Replacements at the HC and LC interface of an antibody Fv against a winged helix-turn-helix protein

An arginine on one of the target's helices is the most distinctive residue of this site: a long, positively charged side chain facing the acidic and polar loops of the antibody heavy chain. Around it lie a glutamine, an isoleucine and an asparagine on the same helix, and then a lysine-rich loop on one side and a tyrosine- and histidine-bearing strand region on the other. The target is a winged helix-turn-helix domain-containing protein from Bacteroidaceae, and the binder is an Fv with a heavy chain (HC) and a light chain (LC). Structures and outcomes alike are computed, each effect being inferred from how a model judges the interface; nothing here is measured.

Target sequence: MTLHEAMIEVLKEKKSPMTTKEIAEQLNQNKLYEKKDKSPIKASQIQIRAYNYKHLFVMEGNNISLKSN
Starting Fv, both chains: VH: QVQLQQPGSELVRPGASVKLSCKASGYFFNSDEIHWVKQRPGQGLEWIGNIDTDDGEINYNEKFKRKATLTVDTSSNTAYMELSSLTSEDSAVYFCTVHLVFYWGQGTSVTVSS VL: DVVMTQTPLSLPVSLGDQASISCRSSQSFRYTILHLFLHWYLQKPGQSPKLLIYKVSNRYSGVPDRFSGSGSGTDFTLKISRVEAEDLGVYFCSQTRGGRVTFGGGTKLEIK

Computed backbone of the complex, before any changes:
């Protein structure tokens, strides 16, 4: 499972916006995505991935939600 | 604006190697998947593999696992693909693409000439 | 191992005709986020592929409204309501899953 796929799953389950920190904490807890070196996922990684993938995510400040439609 | 710069062409001899570049700009290079795609003349698109700039994780199409080597240089925002042991079957256009296949480079035409 | 089967391989049309292109995924419709990663491209002669439709039905910026996408489950369709000369080229669908990309075999739109 890729990072952006894991972000989608977490946001779908929550059904509301989440902060970059909350998403990172949830992914570090549930292990839906893991880095090859097993290092923790940082809020900054979540922020950059969401910024780059605007067709999937909406960012309002630190809050990320799934893009409708 | 997302841009991917690729050299226009490479002429190489059979048995040699070539290293193709893809220089990215207009977005944050350090958390993305960079995909490489092969297209032979008059043929469809073949996915070669990807590299994640976040952790350096690489996925290859099994067909290309012994042909292609993917790397990135985050200091220059550049992805590389090295093709080894070149044959005439490697003559193709090679594209890089980002943001889950949203933006494409113009492609590098590789000609393997005996 | 997802396979995208695209039909037809060649589509000769007259200007002003409607055109319809199909992509069928070997992936089961049980995969609930599949639609987020299904896209359509046009590759004009001598050019790289260009995004037309993303996430099944969303037109990319600058794409005319004569292009539309639809589908669900494993069956997806690109339609052109009135073909123009500038629509010439090869159309591809794509899908991603687990970081892997699969392309349809392509449909060459030929204007008589």
């Amino acid at each position: 499972m890729t990072l952006h796929e894991a972000m989608i799953e977490v946001l779908k389950e929550k059904k509301s916006p989440m902060t970059t920190k909350e998403i990172a904490e949830q992914l570090n807890q549930n292990k839906l995505y893991e880095k090859k070196d097993k290092s923790p996922i940082k809020a900054s990684q979540i922020q950059i991935r969401a910024y780059n993938y605007k067709h999937l995510f909406v960012m309002e400040g630190n809050n990320i939600s799934l893009k409708s439609n | 604006q997302v841009q991917l710069q690729q050299p226009g062409s490479e002429l190489v001899r059979p048995g040699a190697s070539v290293k193709l570049s893809c220089k990215a700009s207009g977005y944050f290079f350090n958390s993305d998947e960079i995909h490489w795609v092969k297209q032979r003349p008059g043929q469809g698109l073949e996915w070669i593999g990807n590299i994640d700039t976040d952790d350096g994780e690489i996925n290859y199409n099994e067909k290309f696992k012994r042909k292609a080597t993917l790397t990135v240089d985050t200091s220059s925002n550049t992805a590389y693909m090295e093709l080894s042991s070149l044959t005439s079957e490697d003559s193709a256009v090679y594209f890089c693409t980002v943001h889950l296949v949203f933006y494409w480079g113009q492609g590098t035409s590789v000609t393997v000439s005996s | 191992d997802v396979v995208m089967t695209q039909t037809p391989l060649s589509l000769p049309v007259s200007l002003g005709d409607q055109a319809s292109i199909s992509c069928r995924s070997s992936q089961s419709f049980r995969y609930t986020i599949l639609h987020l990663f299904l896209h359509w491209y046009l590759q004009k002669p001598g050019q790289s592929p260009k995004l037309l439709i993303y996430k099944v039905s969303n037109r990319y910026s600058g794409v005319p409204d004569r292009f539309s996408g639809s589908g669900s489950g494993t069956d997806f369709t690109l339609k052109i309501s009135r073909v123009e000369a500038e629509d010439l080229g090869v159309y591809f669908c794509s899908q991603t899953r687990g970081g892997r990309v699969t392309f349809g075999g392509g449909t060459k739109l030929e204007i008589k």

Residues are numbered sequentially along each chain as shown, not by an antibody scheme. In the starting model, HC Ser31 and HC Asp52 meet the arginine, target Arg49, while HC Asp54 and HC Asp55 reach target Gln45, Tyr33 and Lys35. HC Leu100 and HC Phe102 lie against target His55. The light chain covers another helix, with LC Ile33, Leu36 and Phe37 around target Ile8. Each mutant below is compared with the current lead, which at first is the starting Fv.

The mutant HC Asp32→Thr / LC Gly98→Asn is predicted to be deleterious. HC position 32, in CDR1, loses its hydrogen bond to target Tyr53 and is left with only marginal contacts. LC position 98, in CDR3, keeps its backbone hydrogen bond to target Glu5, and HC Leu100 gains contact with target Leu56. These changes do not clearly explain the result, and the pair leaves the two effects unseparated. The starting Fv remains the current lead.

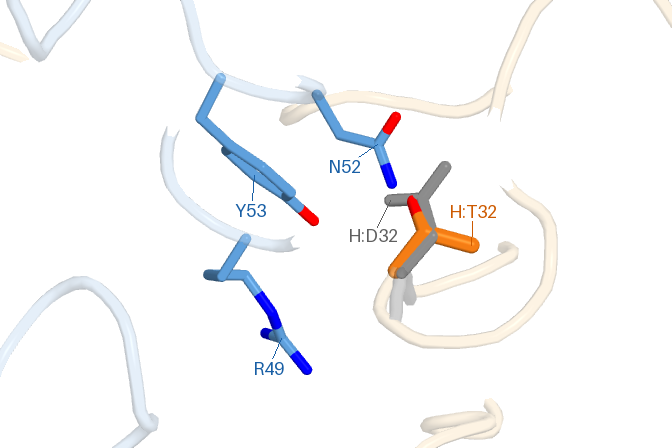
Close-up of HC Asp32→Thr, with the old side chain in gray, the new one in orange and target Arg49, Asn52 and Tyr53 in blue. These views use one predicted model apiece and draw its polar contacts as dashes; the text counts only contacts that most of the models share.

With HC Tyr27→Leu / HC Asp55→Glu, the replacements are predicted to be strongly deleterious. Position 27 in CDR1 has only a slight contact with target Asn52 either way. In CDR2, Asp55 hydrogen-bonds to target Tyr33 and rests on target Lys35; the longer Glu55 touches Lys35 and Lys36 and bonds to the backbone of Lys36 and Asp37, but gives up Tyr33. Its acid also comes close to the acid of target Asp37, so repulsion between like charges may contribute. LC Phe37 loses contact with target His4 and Leu56 as well. The current lead is unchanged.

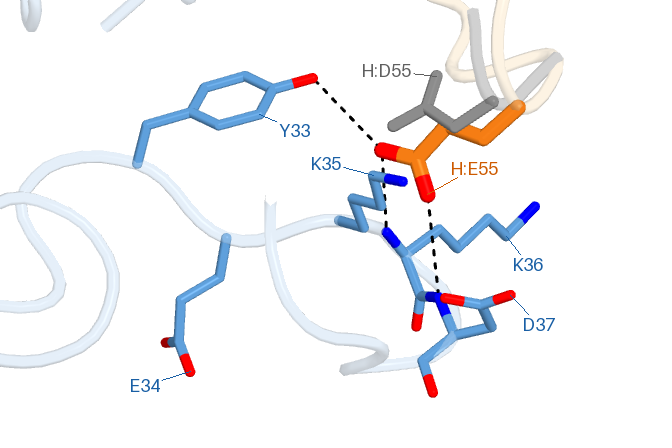
Close-up of HC Asp55→Glu, with target Tyr33, Glu34, Lys35, Lys36 and Asp37.

HC Leu100→Asp / LC Gly98→Asn comes next, and this mutant is predicted to be beneficial. Leu100, in CDR3, lies against target His4, Tyr53 and His55, whereas Asp100 contacts only Tyr53. LC Asn98 again keeps the backbone bond to target Glu5. Elsewhere HC Glu33 gains a salt bridge with target Arg49 and contact with target Thr2, and HC Ser31 now rests on Arg49, while HC Asp55 loses its bond to target Tyr33. An acidic side chain may simply suit this polar, histidine-containing patch better than a greasy one, though the pair does not isolate it. Both replacements enter the current lead.

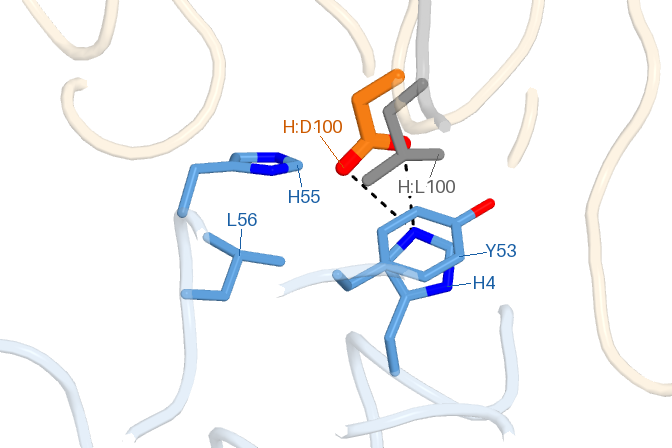
Close-up of HC Leu100→Asp, with target His4, Tyr53, His55 and Leu56.

For HC Phe28→Val / HC Asp54→Tyr, the predicted effect is neutral. Val28 in CDR1 retains everything Phe28 has: contact with target Ile48 and Tyr51, and a backbone hydrogen bond to target Asn52. In CDR2, Asp54 gives up a hydrogen bond to target Gln45 and a salt bridge with target Arg49, and Tyr54 instead lies against Gln45 and Lys35. HC Glu33 also loses its salt bridge with Arg49. The aromatic ring's new contact area may offset the lost polar contacts. Neither replacement is kept.

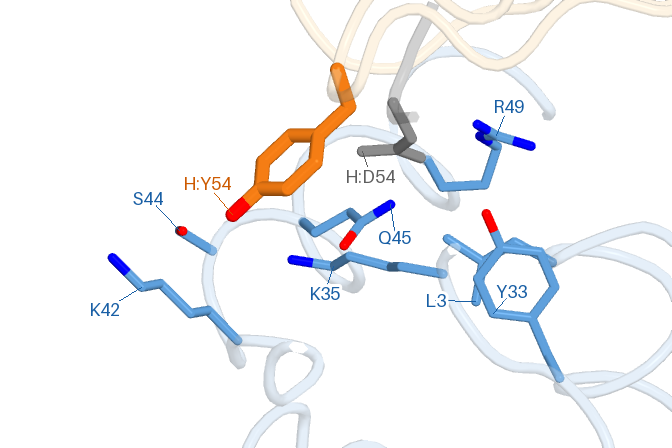
Close-up of HC Asp54→Tyr, with target Leu3, Tyr33, Lys35, Lys42, Ser44, Gln45 and Arg49.

Combining HC Glu33→Pro / LC Thr32→Ser gives a mutant that is predicted to be deleterious. Glu33, in CDR1, has contact with target Thr2, a salt bridge with Arg49 and a backbone hydrogen bond to Tyr53; Pro33 holds none of these and only grazes Arg49 and Tyr53. HC Ser31 loses its side-chain contacts with Arg49 too. LC position 32, in CDR1, goes from a slight contact with target Lys12 to none. A new salt bridge between LC Arg97 and target Glu5 does not rescue the mutant. Proline's lack of charge is a likely part of the loss, since it cannot pair with arginine. The current lead stands.

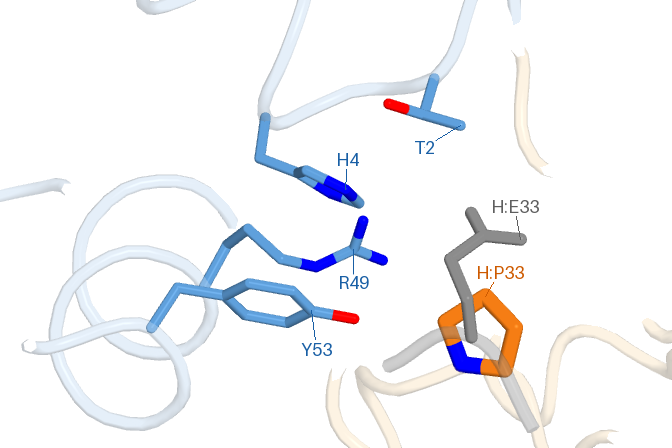
Close-up of HC Glu33→Pro, with target Thr2, His4, Arg49 and Tyr53.

HC Asp32→Thr / HC Asp52→Glu is the next mutant, and it is predicted to be beneficial. This time Thr32 has a hydrogen bond to target Tyr53, just as Asp32 does. In CDR2, Glu52 keeps the salt bridge with target Arg49 but drops the bond that Asp52 makes to target Tyr33. HC Glu33 loses its own salt bridge with Arg49, and LC Ile33 its contact with target Lys12. The charge at position 52 is conserved, which fits a basic partner, but the contact changes do not explain why the mutant improves. Both replacements join the current lead.

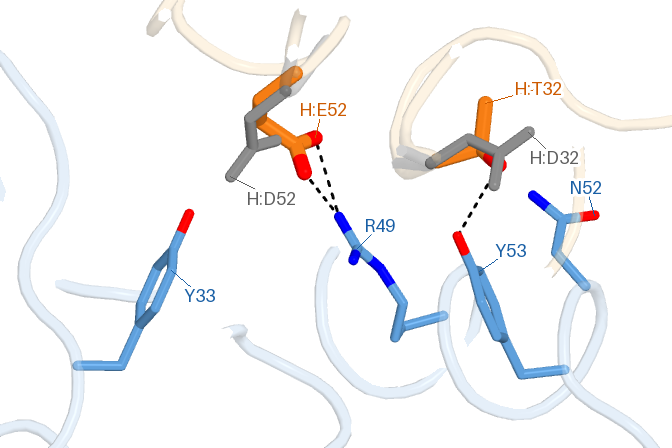
Close-up of HC Asp32→Thr and HC Asp52→Glu, with target Tyr33, Arg49, Asn52 and Tyr53.

The mutant HC Asp55→Ser / LC Gly99→Pro is predicted to be strongly deleterious. Asp55 here touches target Lys36 and hydrogen-bonds to its backbone; Ser55 turns to target Tyr33 and Lys35 instead. LC position 99, in CDR3, loses its slight contacts with target Thr2 and Glu5. The light chain also loses the contact of LC Phe37 with target Leu56 and the bond from LC Lys55 to the backbone of target Asn69. Removing a negative charge beside two lysines is a plausible contributor, although the proline may matter as much. The current lead does not change.

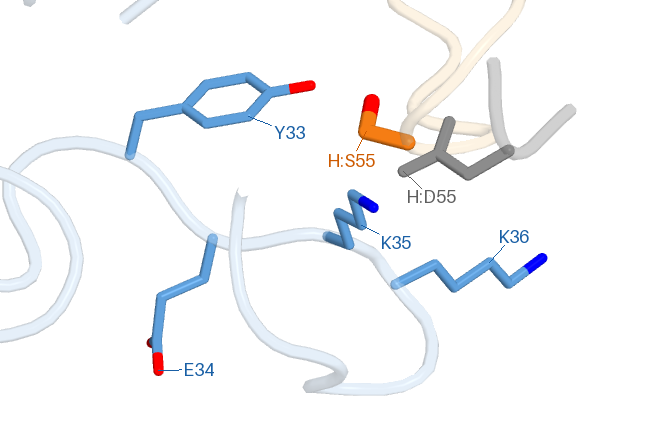
Close-up of HC Asp55→Ser, with target Tyr33, Glu34, Lys35 and Lys36.

Putting HC Thr32→Lys / LC Leu36→Trp into the current lead is predicted to be strongly deleterious. Before the change, Thr32 hydrogen-bonds to target Tyr53 and Leu36, in LC CDR1, rests on target Ile8. Afterwards the model no longer settles on a reliable way for the two proteins to meet, so no new contacts can be read. The much larger tryptophan and the added positive charge are both possible causes, and nothing here separates them. Thr32 and Leu36 are retained.

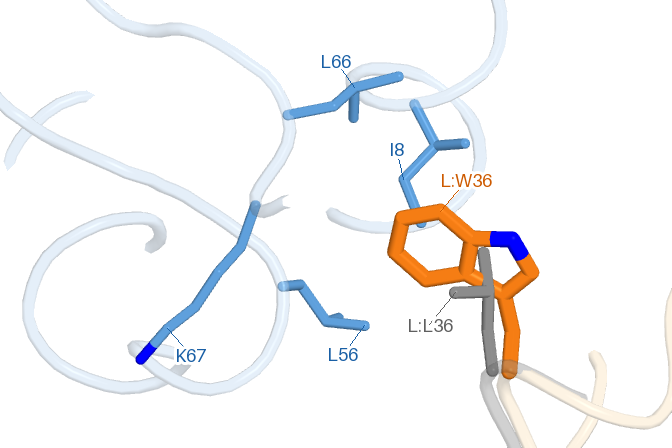
Close-up of LC Leu36→Trp, with the variant laid onto the earlier design's pose and target Ile8, Leu56, Leu66 and Lys67 shown.

In HC Glu57→Tyr / HC Asp100→Asn, two acidic residues are replaced, and the mutant is predicted to be deleterious. Position 57, at the CDR2 end, has only a slight contact with target Lys36 before and after. Asn100 keeps Asp100's contacts with target Tyr53 and His55, including the hydrogen bond to His55. HC Asn30 and HC Ser31 even gain contacts, while LC Lys55 loses its bond to the backbone of target Asn69. With the local contacts so similar, the loss of negative charge is one possible reason. Both acids stay in the current lead.

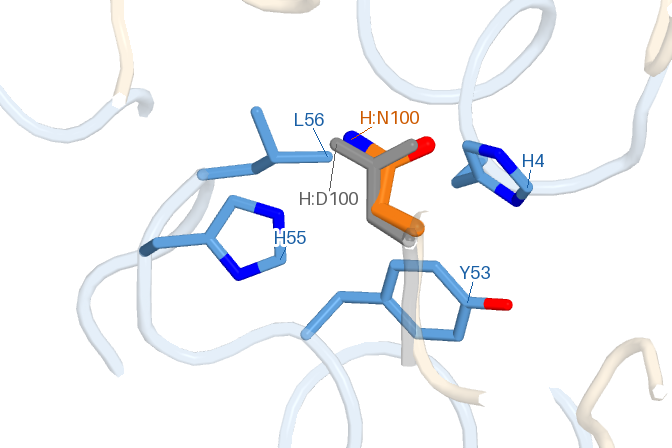
Close-up of HC Asp100→Asn, with target His4, Tyr53, His55 and Leu56.

HC Phe102→Tyr / LC Phe37→Leu is a pair of changes to aromatic residues, predicted to be deleterious together. Tyr102, in HC CDR3, still lies against target His55. In LC CDR1, Phe37 contacts target His4, Glu5 and Leu56, but Leu37 only brushes the last two. HC Asp100 gains a hydrogen bond to His4, which does not make up the difference. The smaller, non-aromatic leucine probably covers less of this surface, though the added hydroxyl at position 102 cannot be excluded. Both phenylalanines remain.

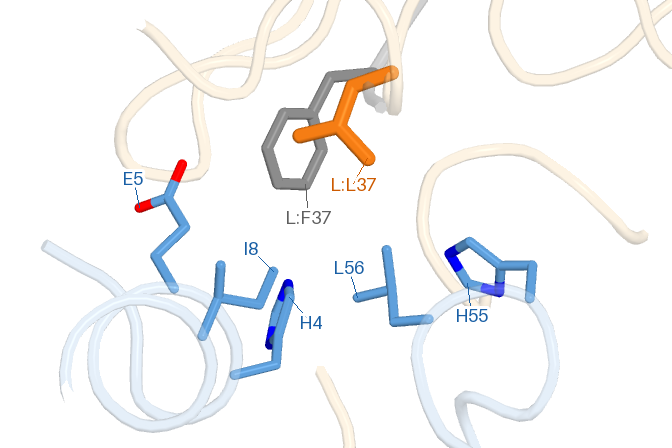
Close-up of LC Phe37→Leu, with target His4, Glu5, Ile8, His55 and Leu56.

When the replacements are HC Thr32→Gly / LC Arg97→His, the outcome is predicted to be neutral. Gly32 has no side chain with which to keep the hydrogen bond to target Tyr53, and His97, in LC CDR3, loses the salt bridge with target Glu5. HC Ser31 also drops two of its hydrogen bonds, to the backbone of Gln45 and, through its own backbone, to Arg49. In return, HC His99 reaches Tyr53, HC Asp100 bonds to His4 and LC Ile33 touches Lys12. These gains may balance the losses. The current lead keeps Thr32 and Arg97.

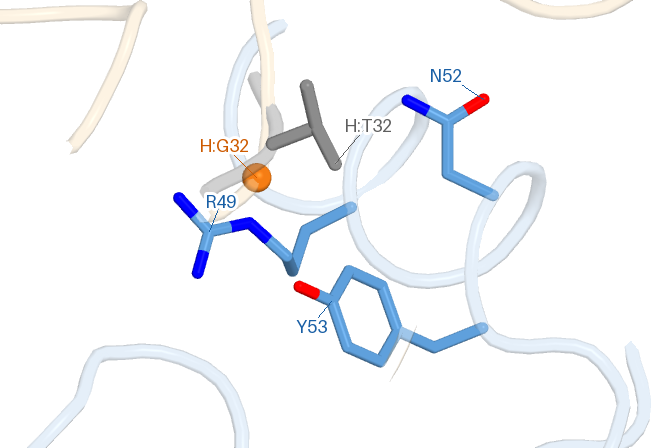
Close-up of HC Thr32→Gly, with target Arg49, Asn52 and Tyr53.

Next, HC Ser31→Asn / HC Glu57→Ile is predicted to be deleterious. Asn31 preserves most of what Ser31 does: side-chain bonds to Arg49 and to the backbone of Gln45, contact with Ile48 and a backbone bond to Asn52. It adds contact with Arg49 but loses the backbone bond to that residue. Ile57 settles against target Lys36, exchanging an acid for a nonpolar side chain beside a base. That mismatch may contribute, but the contacts leave most of the result unexplained. Ser31 and Glu57 are kept.

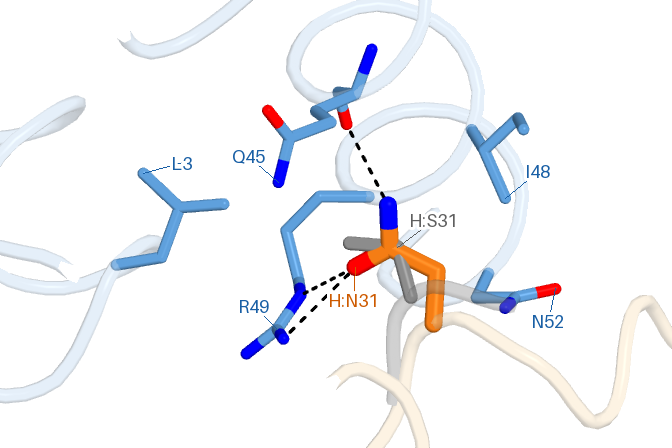
Close-up of HC Ser31→Asn, with target Leu3, Gln45, Ile48, Arg49 and Asn52.

HC Asp54→Asn / HC His99→Ala follows, and is predicted to be beneficial. Asn54 retains the hydrogen bond and contact with target Gln45 while giving up a salt bridge with Lys35. In CDR3, His99 touches target Asn52, and the smaller Ala99 rests on Tyr53 instead. HC Asn30 now reaches Ile48, HC Ser31 touches Gln45 and HC Asp55 touches Lys35, although HC Asp100 loses its contacts with Tyr53 and His55. An amide opposite the amide of Gln45 is a reasonable polar match, but credit cannot be divided between the two changes. Both pass into the current lead.

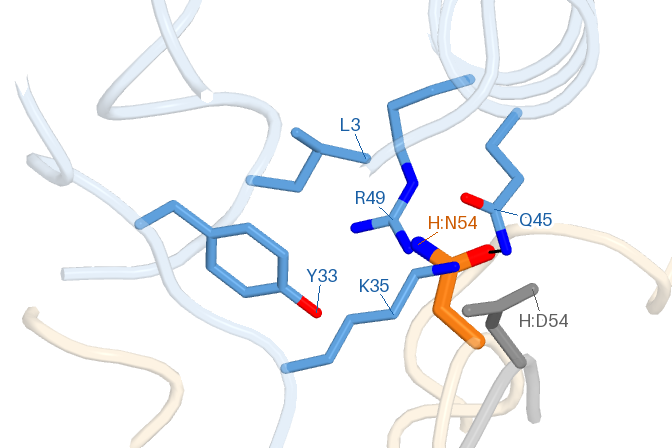
Close-up of HC Asp54→Asn, with target Leu3, Tyr33, Lys35, Gln45 and Arg49.

The pair HC Tyr27→His / HC Asn54→Tyr is predicted to be deleterious. His27 contacts target Tyr51 and forms a backbone bond to Asn52, where Tyr27 simply rests on Asn52. Tyr54 loses Asn54's hydrogen bond to Gln45 and lies against Gln45 and Lys35. HC Phe28 and HC Ser31 also lose hydrogen bonds, to Asn52 and to the backbone of Gln45. Trading the polar match at Gln45 for aromatic contact may be unfavorable in this version of the Fv. The current lead is untouched.

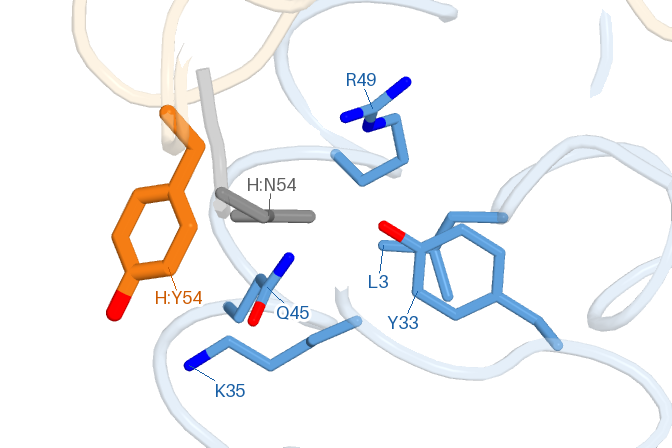
Close-up of HC Asn54→Tyr, with target Leu3, Tyr33, Lys35, Gln45 and Arg49.

Two light-chain changes, LC Thr32→Glu / LC Asn58→Tyr, are predicted to be neutral. Thr32 hydrogen-bonds to target Lys12, but Glu32 makes only slight contact with it despite the opposite charge. In CDR2, Asn58 is at the margin of target Asn69, and Tyr58 rests on it more fully. The larger ring's gain may offset the loss at Lys12. Neither replacement is carried forward.

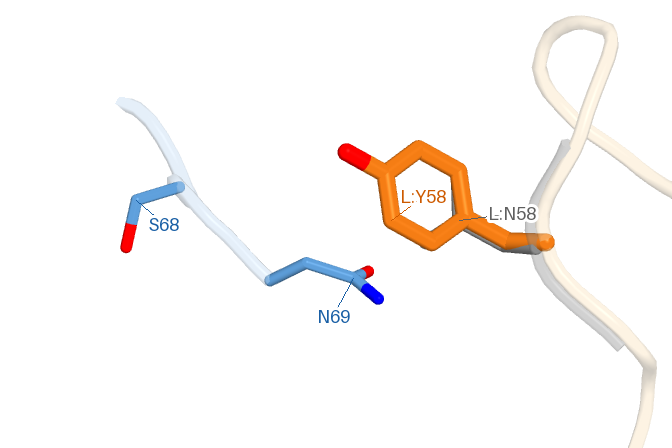
Close-up of LC Asn58→Tyr, with target Ser68 and Asn69.

HC Ser31→Thr / HC Ala99→Val adds a little bulk at two positions and is predicted to be deleterious. Thr31 still touches Ile48 and keeps its backbone bond to Asn52, but loses its hydrogen bonds to Arg49 and to the backbone of Gln45. Val99 has only weak contacts with Asn52, Tyr53 and His55, and HC Glu33 loses its backbone bond to Tyr53. HC Asp100 regains its bond to His55. The extra bulk may disturb a close fit, at either position or both. Ser31 and Ala99 stay.

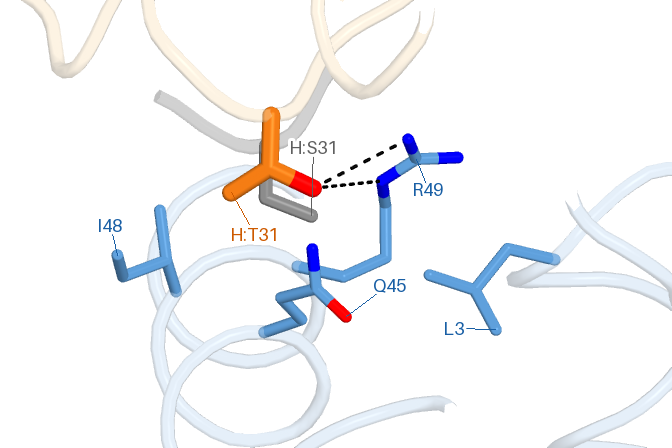
Close-up of HC Ser31→Thr, with target Leu3, Gln45, Ile48 and Arg49.

As for HC Gly26→Met / HC Ser31→Trp, this mutant is predicted to be strongly deleterious. Trp31 remains against Gln45 and Ile48 and keeps the backbone bonds to Arg49 and Asn52, but the side-chain bonds to Arg49 and to the backbone of Gln45 disappear. Met26, at the start of CDR1, makes only slight contact. HC Tyr27, Asn30 and Glu33 each lose a contact. A large, mostly nonpolar ring is probably a poor substitute for a small hydroxyl here, though Met26 may add to the harm. The current lead holds.

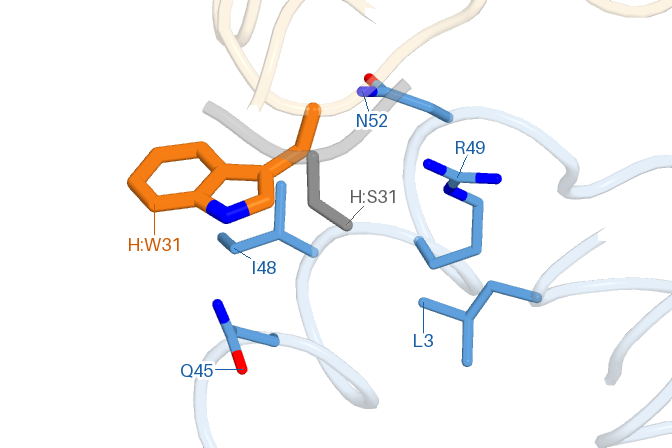
Close-up of HC Ser31→Trp, with target Leu3, Gln45, Ile48, Arg49 and Asn52.

LC Tyr31→Glu / LC Asn98→Lys is predicted to be neutral. Position 31, in CDR1, has no lasting contact with the target in either form. Lys98 loses the side-chain hydrogen bond that Asn98 makes to the backbone of target Met1, but the backbone bond to Glu5 survives. That surviving bond may be why position 98 tolerates the change. Tyr31 and Asn98 are retained.

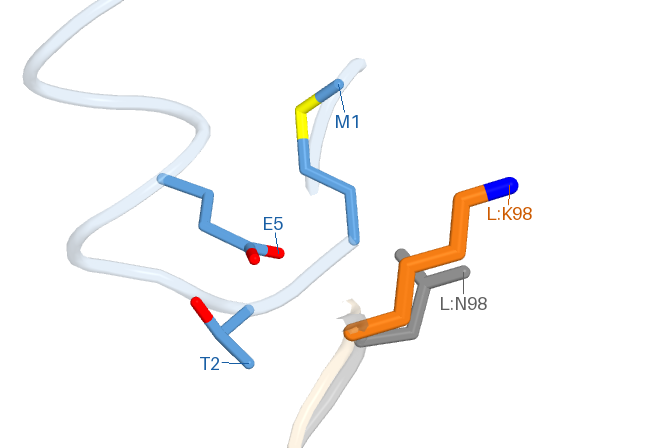
Close-up of LC Asn98→Lys, with target Met1, Thr2 and Glu5.

The current lead at this point is the overall best. It carries HC Asp32→Thr, Asp52→Glu, Asp54→Asn, His99→Ala and Leu100→Asp, with LC Gly98→Asn, and together these are predicted to be strongly beneficial relative to the starting Fv.

Best Fv, both chains: VH: QVQLQQPGSELVRPGASVKLSCKASGYFFNSTEIHWVKQRPGQGLEWIGNIETNDGEINYNEKFKRKATLTVDTSSNTAYMELSSLTSEDSAVYFCTVADVFYWGQGTSVTVSS VL: DVVMTQTPLSLPVSLGDQASISCRSSQSFRYTILHLFLHWYLQKPGQSPKLLIYKVSNRYSGVPDRFSGSGSGTDFTLKISRVEAEDLGVYFCSQTRNGRVTFGGGTKLEIK

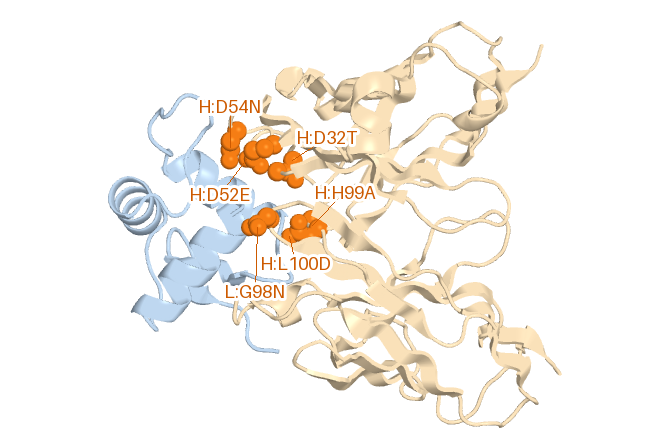
The whole final complex, with the target in pale blue, the binder in pale orange and the side chains that differ from the start as orange spheres.

What the predictions favor for this target is a polar, partly acidic heavy chain beside a nonpolar light-chain patch. At the center, HC position 31 favors a small serine that can bond to Arg49 and the backbone of Gln45: asparagine, threonine and tryptophan all appear in deleterious pairs. An acid at HC 52 suits Arg49, and glutamate is the version in the best design. HC 33 also favors glutamate over proline, although its salt bridge with Arg49 comes and goes without deciding the outcome.

Near the lysine-rich loop, HC 55 favors aspartate in particular, since both the longer glutamate and the uncharged serine fall in strongly deleterious pairs. HC 54 favors a side chain that bonds to Gln45, with asparagine in the best design; tyrosine is neutral in one background and part of a deleterious pair in another. In HC CDR3, a small alanine at 99 and an aspartate at 100 are favored beside Tyr53, His4 and His55, while HC 102 contacts His55 through an aromatic ring. HC 32 is more forgiving, but lysine there is a risk.

On the light chain, Ile33, Leu36 and Phe37 form the nonpolar patch around Ile8 and Leu56. The predictions advise against shrinking Phe37 or enlarging Leu36, with the caution that each was changed alongside another residue. LC 98 works mainly through its backbone bond to Glu5, so its side chain has some freedom, and LC 31, 58 and 97 also accept change in neutral pairs. The things to avoid are bulk at HC 31, lost or misplaced negative charge near the lysines, and a disrupted light-chain patch. Because every mutant combines two replacements, each of these preferences is a prediction about a position in company, best tested one change at a time.